Mutating a nanobody against molybdopterin synthase

The target is the catalytic subunit of a bacterial molybdopterin synthase: MPVRIQTKDFDAGAEVAALRRDNPKVGAVASFIGVCRDANDGGAVTKMTLEHYPGMTEKALDKIVSEAKSRWEVMDVLVVHRVGELKPTDQIVLVVVTGAHRGEAFAACEFIMDYLKTRAPFWKKEETPLGARWVEARSSDDEAAQRWEPPKSSAA

The starting nanobody, numbered sequentially along its chain: EVQLVESGGGLVQPGGSLRLSCAASGFTFRIYLMSWVRQAPGKGLEWVSYITPGTDDTNYADSVKGRFTISRDNSKNTLYLQMNSLRAEDTASYYCARNGYVFGGLGVWGQGTLVTVSS

Backbone model:
Amino acid sequence: MPVRIQTKDFDAGAEVAALRRDNPKVGAVASFIGVCRDANDGGAVTKMTLEHYPGMTEKALDKIVSEAKSRWEVMDVLVVHRVGELKPTDQIVLVVVTGAHRGEAFAACEFIMDYLKTRAPFWKKEETPLGARWVEARSSDDEAAQRWEPPKSSAA
Amino acid sequence: EVQLVESGGGLVQPGGSLRLSCAASGFTFRIYLMSWVRQAPGKGLEWVSYITPGTDDTNYADSVKGRFTISRDNSKNTLYLQMNSLRAEDTASYYCARNGYVFGGLGVWGQGTLVTVSS
């Protein structure tokens, strides 16, 4: 299954090896690991708790993976995303892409990460809608996702 | 500042209809997956529906499928929830949510709008 949602940590080296193992046509592997930091632009981070709605989250991420595979000729894609309690230094997400050549593997990997930032349906369990207000404004996430949008007019 | 402001809640009889709106500002609305969630009195949060950016694909919780319709208008930065055939069980505060991602921030929620379905 190309998308896994789990609470437990993952072994990125093992996942990368498994995805390329025994396939002599793989010439490139691109991967990204997202890690929980002790600081974000809004202040220090000591702990966060991520929630999701099982089934729905997997479908949303599957759609992102399918879009990446439709745009670039790549072979296998794996996305492993953690939920639940995360602390600084914890791994959060692994994206692995295999393909014949590095250019498409890198592009697909970066696209998947950029699209996750705006399309992944995760939320904090401890944040209540009554008192919660997100004050962090970051245009870089918007710009990263926007660069992958199809042209608004016909293909020229 | 990112803001989500819900409106359109109120008191309605069983079988009635309401249309909720969520005005979004401070971010590029058209590129985000948007959701409705609800919280009934004394209960936890329940996901209701989402709509994808770009393709406007929709998904619904089984409890509302066939009765509720999520939609968006990117030119007005507005998310909608059309609620038909309302039941007492739909009584809840309804929240508009922008899905966030762990590194760029967490999900953003509005203050909510109360829907009461009662005779």

All structures and binding outcomes here are computed predictions, not measurements.

Q: What does G100R do in the binder's CDR3?

A: It ranks about level with the starting design, which remains the baseline. Neither glycine nor the long, positive arginine gives a reliable binding pose, so there are no contacts to compare.

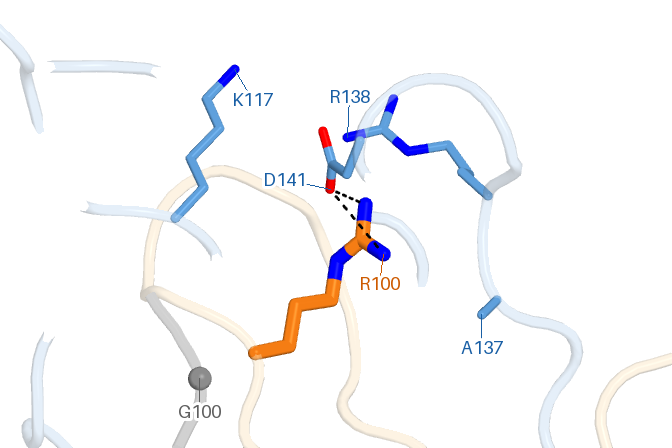
G100R, with the old residue in gray, the new in orange, and target Lys117, Arg138 and Asp141 in blue. These views use one predicted model apiece and draw its polar contacts as dashes; the text goes by what most predictions agree on, which may be fewer bonds.

Q: What about T28M in CDR1?

A: Predicted affinity is essentially unchanged. Trading a small polar side chain for a flexible hydrophobic one leaves the binder's placement uncertain.

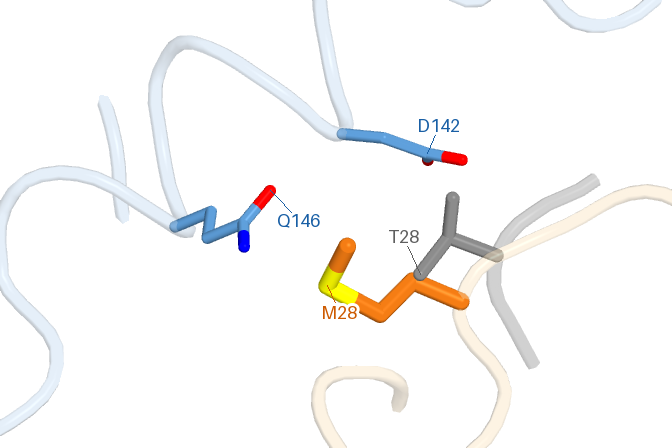
T28M with target Asp142 and Gln146.

Q: How does G100R/Y101K fare?

A: This variant ranks lower. It adds positive charge to CDR3 and removes an aromatic ring, but without a trustworthy pose, contacts cannot explain the decline.

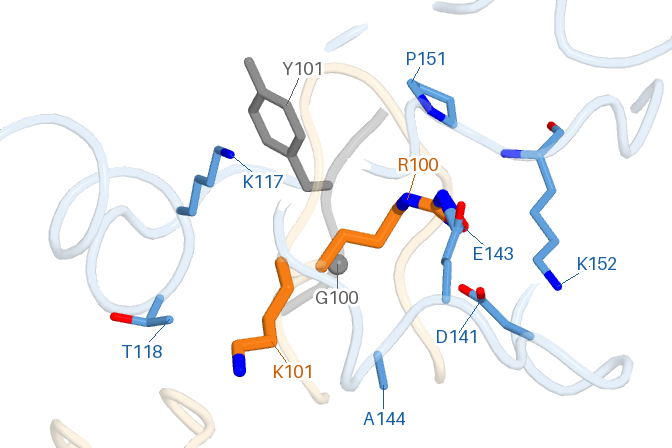
G100R/Y101K with target Lys117, Asp141 and Glu143, the old binder overlaid on the new pose.

Q: What happens with L106Q in CDR3?

A: Predicted affinity increases greatly, and this becomes the baseline. The binder now adopts a credible pose, although its Gln106 only grazes target Glu127. A polar amide may suit that acidic neighbor better than leucine does, but so slight a contact hardly explains the gain.

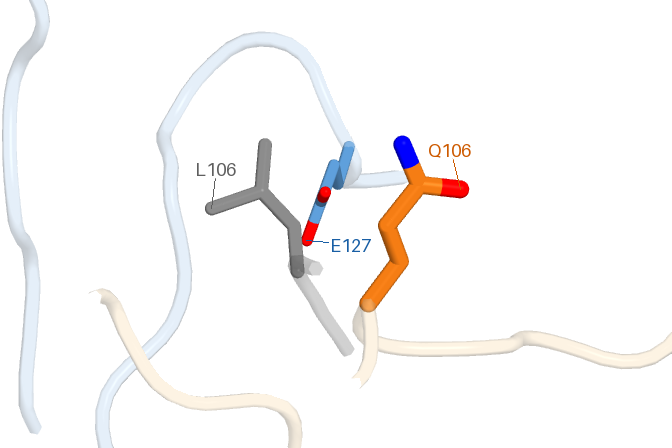
L106Q with target Glu127, the old binder overlaid on the new pose.

Q: What does I31Y/L33Y do in CDR1?

A: The modelled interface deteriorates sharply. In the baseline, binder Ile31 and Leu33 lie against target Thr118 and Arg119 respectively, and their backbones hydrogen-bond to this stretch. With the tyrosines, the pose becomes unreliable. One or both rings may be too bulky for such a close approach.

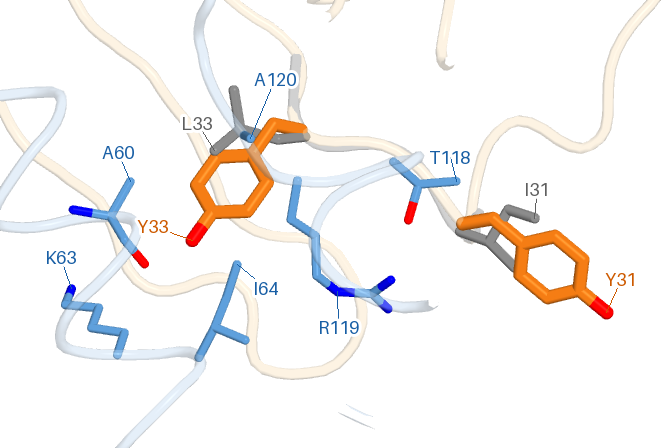
I31Y/L33Y overlaid on the earlier pose, with target Ala60, Thr118 and Arg119.

Q: And Y32H/F103W?

A: The ranking barely moves, so the baseline stays. Binder His32 keeps tyrosine's contact with target Thr118 and adds a hydrogen bond to Asp142. Binder Trp103, like phenylalanine, sits against target Gly34, Ile92, Val93 and Met113, though it loses Val35. That hydrophobic patch appears to accept either ring.

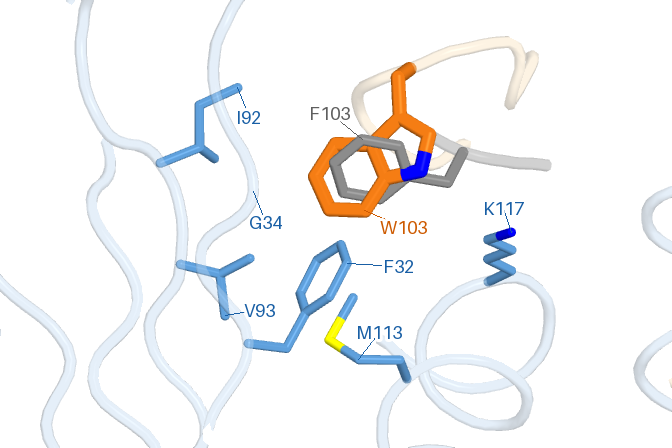
F103W with target Gly34, Ile92, Val93 and Met113, the old binder overlaid on the new pose.

Q: Where does I31D/N99M rank?

A: About even with the baseline, and it is not kept. Binder Asp31 retains the backbone hydrogen bond to target Thr118 but not the one to Arg119. In CDR3, Met99 touches target Trp123 but loses asparagine's contact with Pro121. These losses seem tolerable.

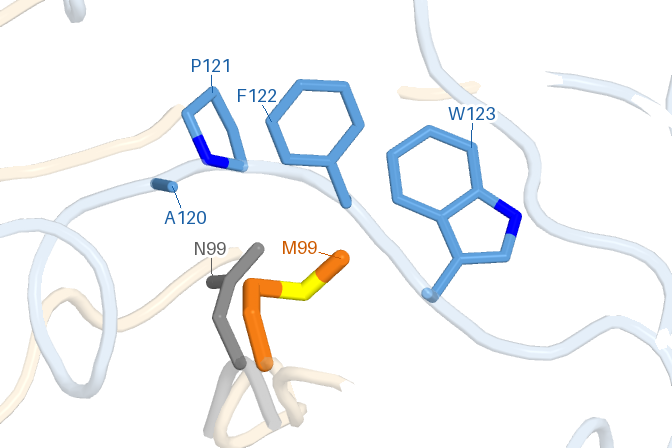
N99M with target Pro121, Phe122 and Trp123.

Q: What follows from I31R/F103Q?

A: Predicted affinity decreases steeply, and no dependable pose remains. Polar glutamine is probably a poor substitute for binder Phe103 against target Val35, Ile92 and Val93. However, binder Arg31 could also disturb the pairing with target Thr118 and Arg119, so the blame cannot be assigned.

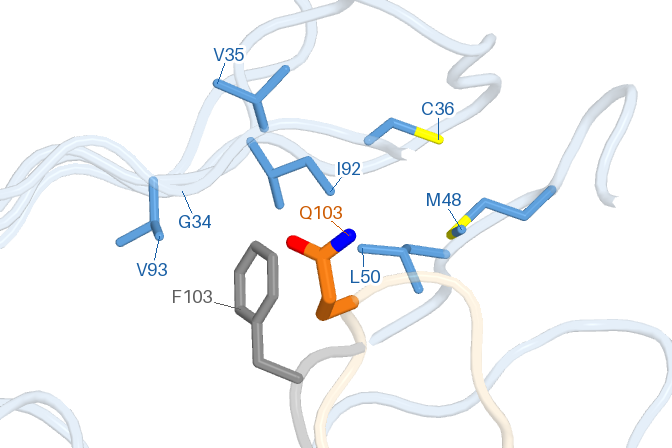
F103Q overlaid on the earlier pose, with target Gly34, Val35, Ile92 and Val93.

Q: What does V102P do in CDR3?

A: The modelled interface improves, and the mutation joins the baseline. Binder Pro102 meets the same hydrophobic target residues as valine: Met48, Leu50 and Ile92. Since the partners are unchanged, the gain may come from proline's ring holding the loop in a suitable shape.

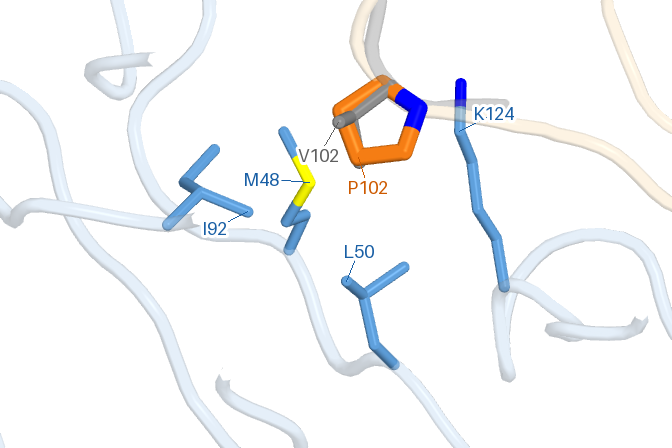
V102P with target Met48, Leu50 and Ile92.

Q: How does G100R/Y101F compare?

A: It ranks far lower. Binder Arg100 keeps the backbone hydrogen bond with target Phe122 and gains a salt bridge to Glu127, but brings its positive charge close to Lys124. Binder Phe101 lacks the hydroxyl that bonded to target His81, and binder Asn99 loses its bond to the backbone of target Phe122. Repulsion and lost bonds plausibly outweigh the salt bridge.

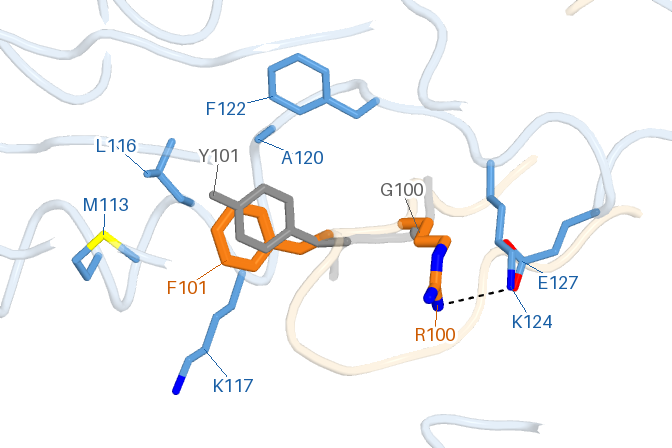
G100R/Y101F with target Leu116, Phe122, Lys124 and Glu127.

Q: What about T52M/T55D in CDR2?

A: Predicted affinity increases, and both mutations are carried forward. Neither threonine made lasting contact. Binder Met52 now reaches target Ala60, Lys63 and Arg119, while binder Asp55 brings a negative charge just within reach of that lysine. Added packing and charge complementarity could each contribute.

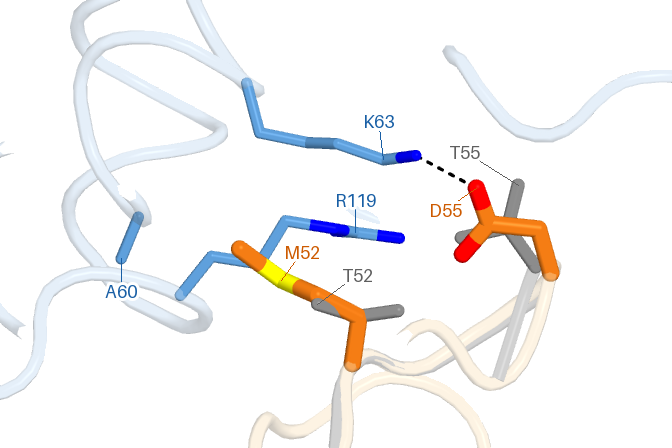
T52M/T55D with target Ala60, Lys63 and Arg119, the old binder overlaid on the new pose.

Q: What happens with Q106A?

A: Predicted affinity holds steady, and glutamine stays. In this baseline, binder Gln106 rests against target Glu127 and Val135, whereas alanine only brushes Glu127. The earlier gain may therefore owe more to removing leucine than to glutamine's own contacts.

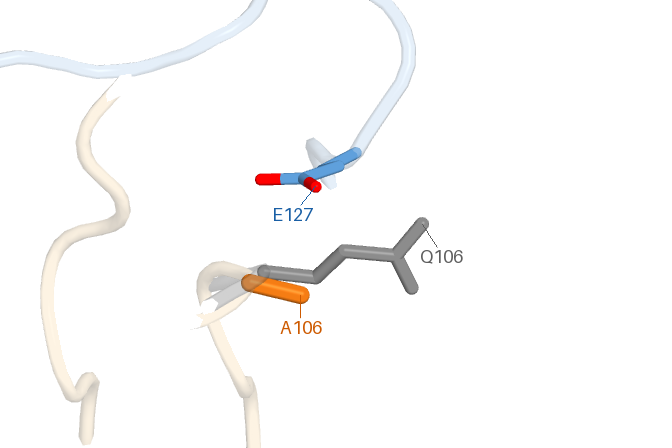
Q106A with target Glu127, the old binder overlaid on the new pose.

Q: How does T58M/G100S fare?

A: The variant ranks lower. Binder position 58, in CDR2, makes no consistent contact with either side chain. Where Gly100 only skimmed the target, Ser100 hydrogen-bonds to target Phe122, Lys124 and Glu127. These contacts do not explain the decline; the loop may need glycine's flexibility, or methionine may carry its own cost.

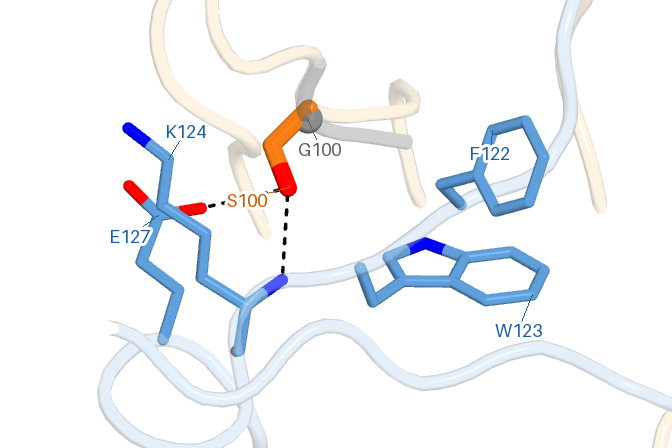
G100S with target Phe122, Lys124 and Glu127.

Q: What does Y101E do?

A: Predicted affinity decreases. Binder Glu101 still hydrogen-bonds to target His81 and touches Leu116 and Lys117, but gives up the ring's contacts with Ala120 and Phe122. Binder Asn99 also loses its bond to target Phe122. A polar tip apparently cannot replace the whole tyrosine.

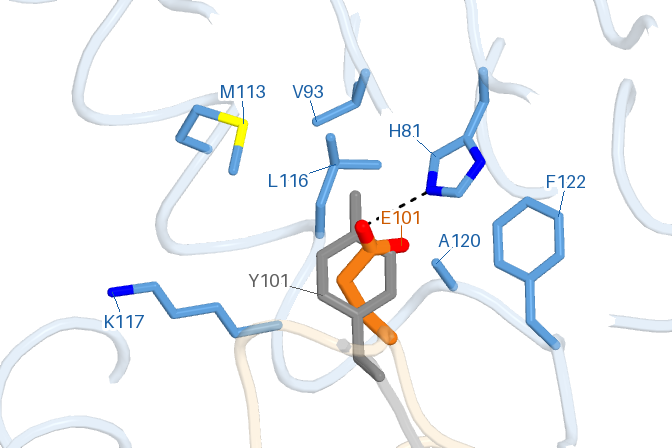
Y101E with target His81, Leu116, Lys117 and Phe122.

Q: And Y32N/G107R?

A: The modelled interface deteriorates badly. Binder Asn32 stays against target Thr118 but loses tyrosine's hydrogen bond to Asp142. In CDR3, Arg107 trades glycine's backbone bond to target Glu127 for contacts with Phe122 and Trp123. The pose shifts, and binder Trp47, Tyr50 and Met52 lose packing against target Met56, Ala60 and Lys63. Arginine's bulk may push the binder aside, though neither mutation is tested alone.

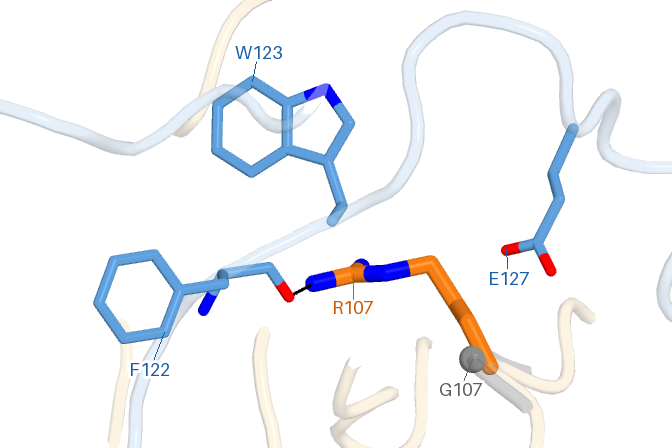
G107R with target Phe122, Trp123 and Glu127.

Q: What does Y101F do on its own?

A: It ranks below the baseline. Binder Phe101 keeps the ring contacts with target Leu116, Lys117, Ala120 and Phe122 and adds Met113, but loses His81 and its hydrogen bond. Together with Y101E, this suggests that the site favors both ring and hydroxyl.

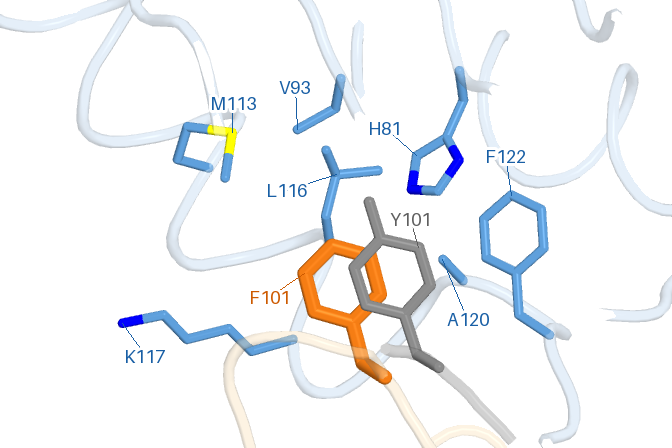
Y101F with target His81, Met113, Leu116 and Phe122.

Q: How does P102L compare?

A: Predicted affinity decreases. Binder Leu102 touches target Met48 and Ile92 but not Leu50, and binder Asp57 loses its packing against target Lys63. With valine and leucine both trailing proline, compact shape or rigidity seems to matter more here than hydrophobic bulk.

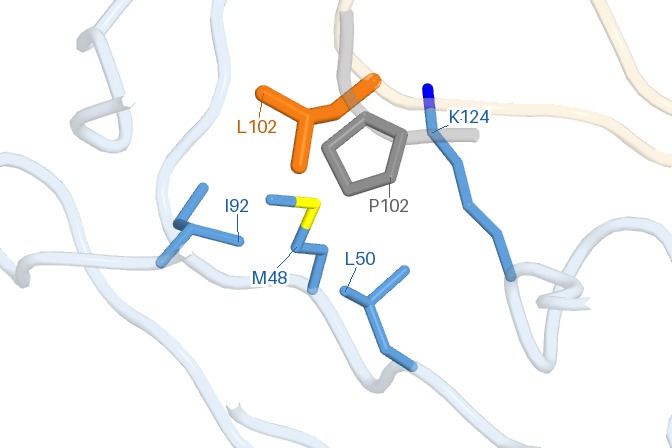
P102L with target Met48, Leu50 and Ile92.

Q: What happens with T28D/N99H?

A: The variant ranks higher and becomes the baseline. Binder Asp28 gives up threonine's hydrogen bond to target Asp142. Binder His99, like asparagine, lies against target Pro121 and Trp123 and bonds to the Phe122 backbone. Elsewhere, binder Asp57 loses a salt bridge to target Lys63. Histidine's ring might fit more snugly, but the contacts do not account for the gain, and neither mutation can be credited alone.

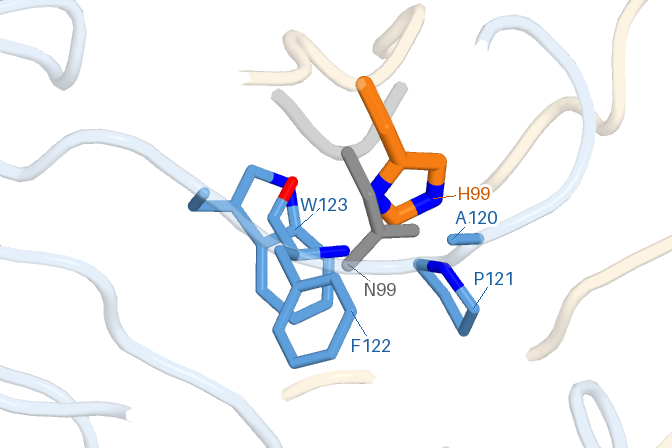
N99H with target Pro121, Phe122 and Trp123.

The best design carries T28D/T52M/T55D/N99H/V102P/L106Q and ranks far above the start, with a confidently predicted interface: EVQLVESGGGLVQPGGSLRLSCAASGFDFRIYLMSWVRQAPGKGLEWVSYIMPGDDDTNYADSVKGRFTISRDNSKNTLYLQMNSLRAEDTASYYCARHGYPFGGQGVWGQGTLVTVSS

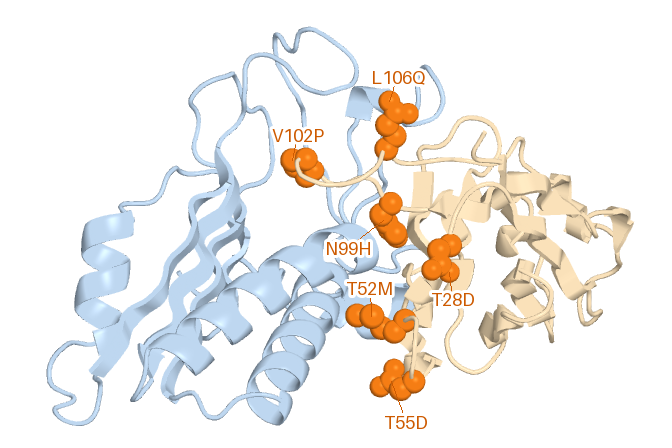
The final complex, with the target in pale blue, the binder in pale orange and the mutated side chains as orange spheres.

The predictions favor a binder whose CDR3 covers the target's hydrophobic surface. Binder Tyr101 supplies a ring for the target's Leu116 to Phe122 stretch and a hydroxyl for His81. A compact proline at 102 meets target Met48, Leu50 and Ile92, and an aromatic at 103 covers target Gly34, Ile92 and Val93. At 99, histidine or asparagine can both touch target Trp123 and bond to the Phe122 backbone.

Around this core, binder Ile31 and Leu33 pair through their backbones with target Thr118. In CDR2, flexible Met52 lies against target Ala60 and Arg119, and acidic Asp55 forms a salt bridge with target Lys63 in the final model. The binder's hydrophobic framework residues Val37, Leu45, Trp47 and Trp109 together cover target Trp123 and Trp134, though they are never varied.

The predictions disfavor leucine at binder positions 102 and 106, and removing either the ring or the hydroxyl of Tyr101. Paired mutations give less certain warnings against tyrosines at 31 and 33, arginine at 31, a polar side chain at 103, and replacing the glycines at 100 and 107, even when the new side chain makes extra contacts.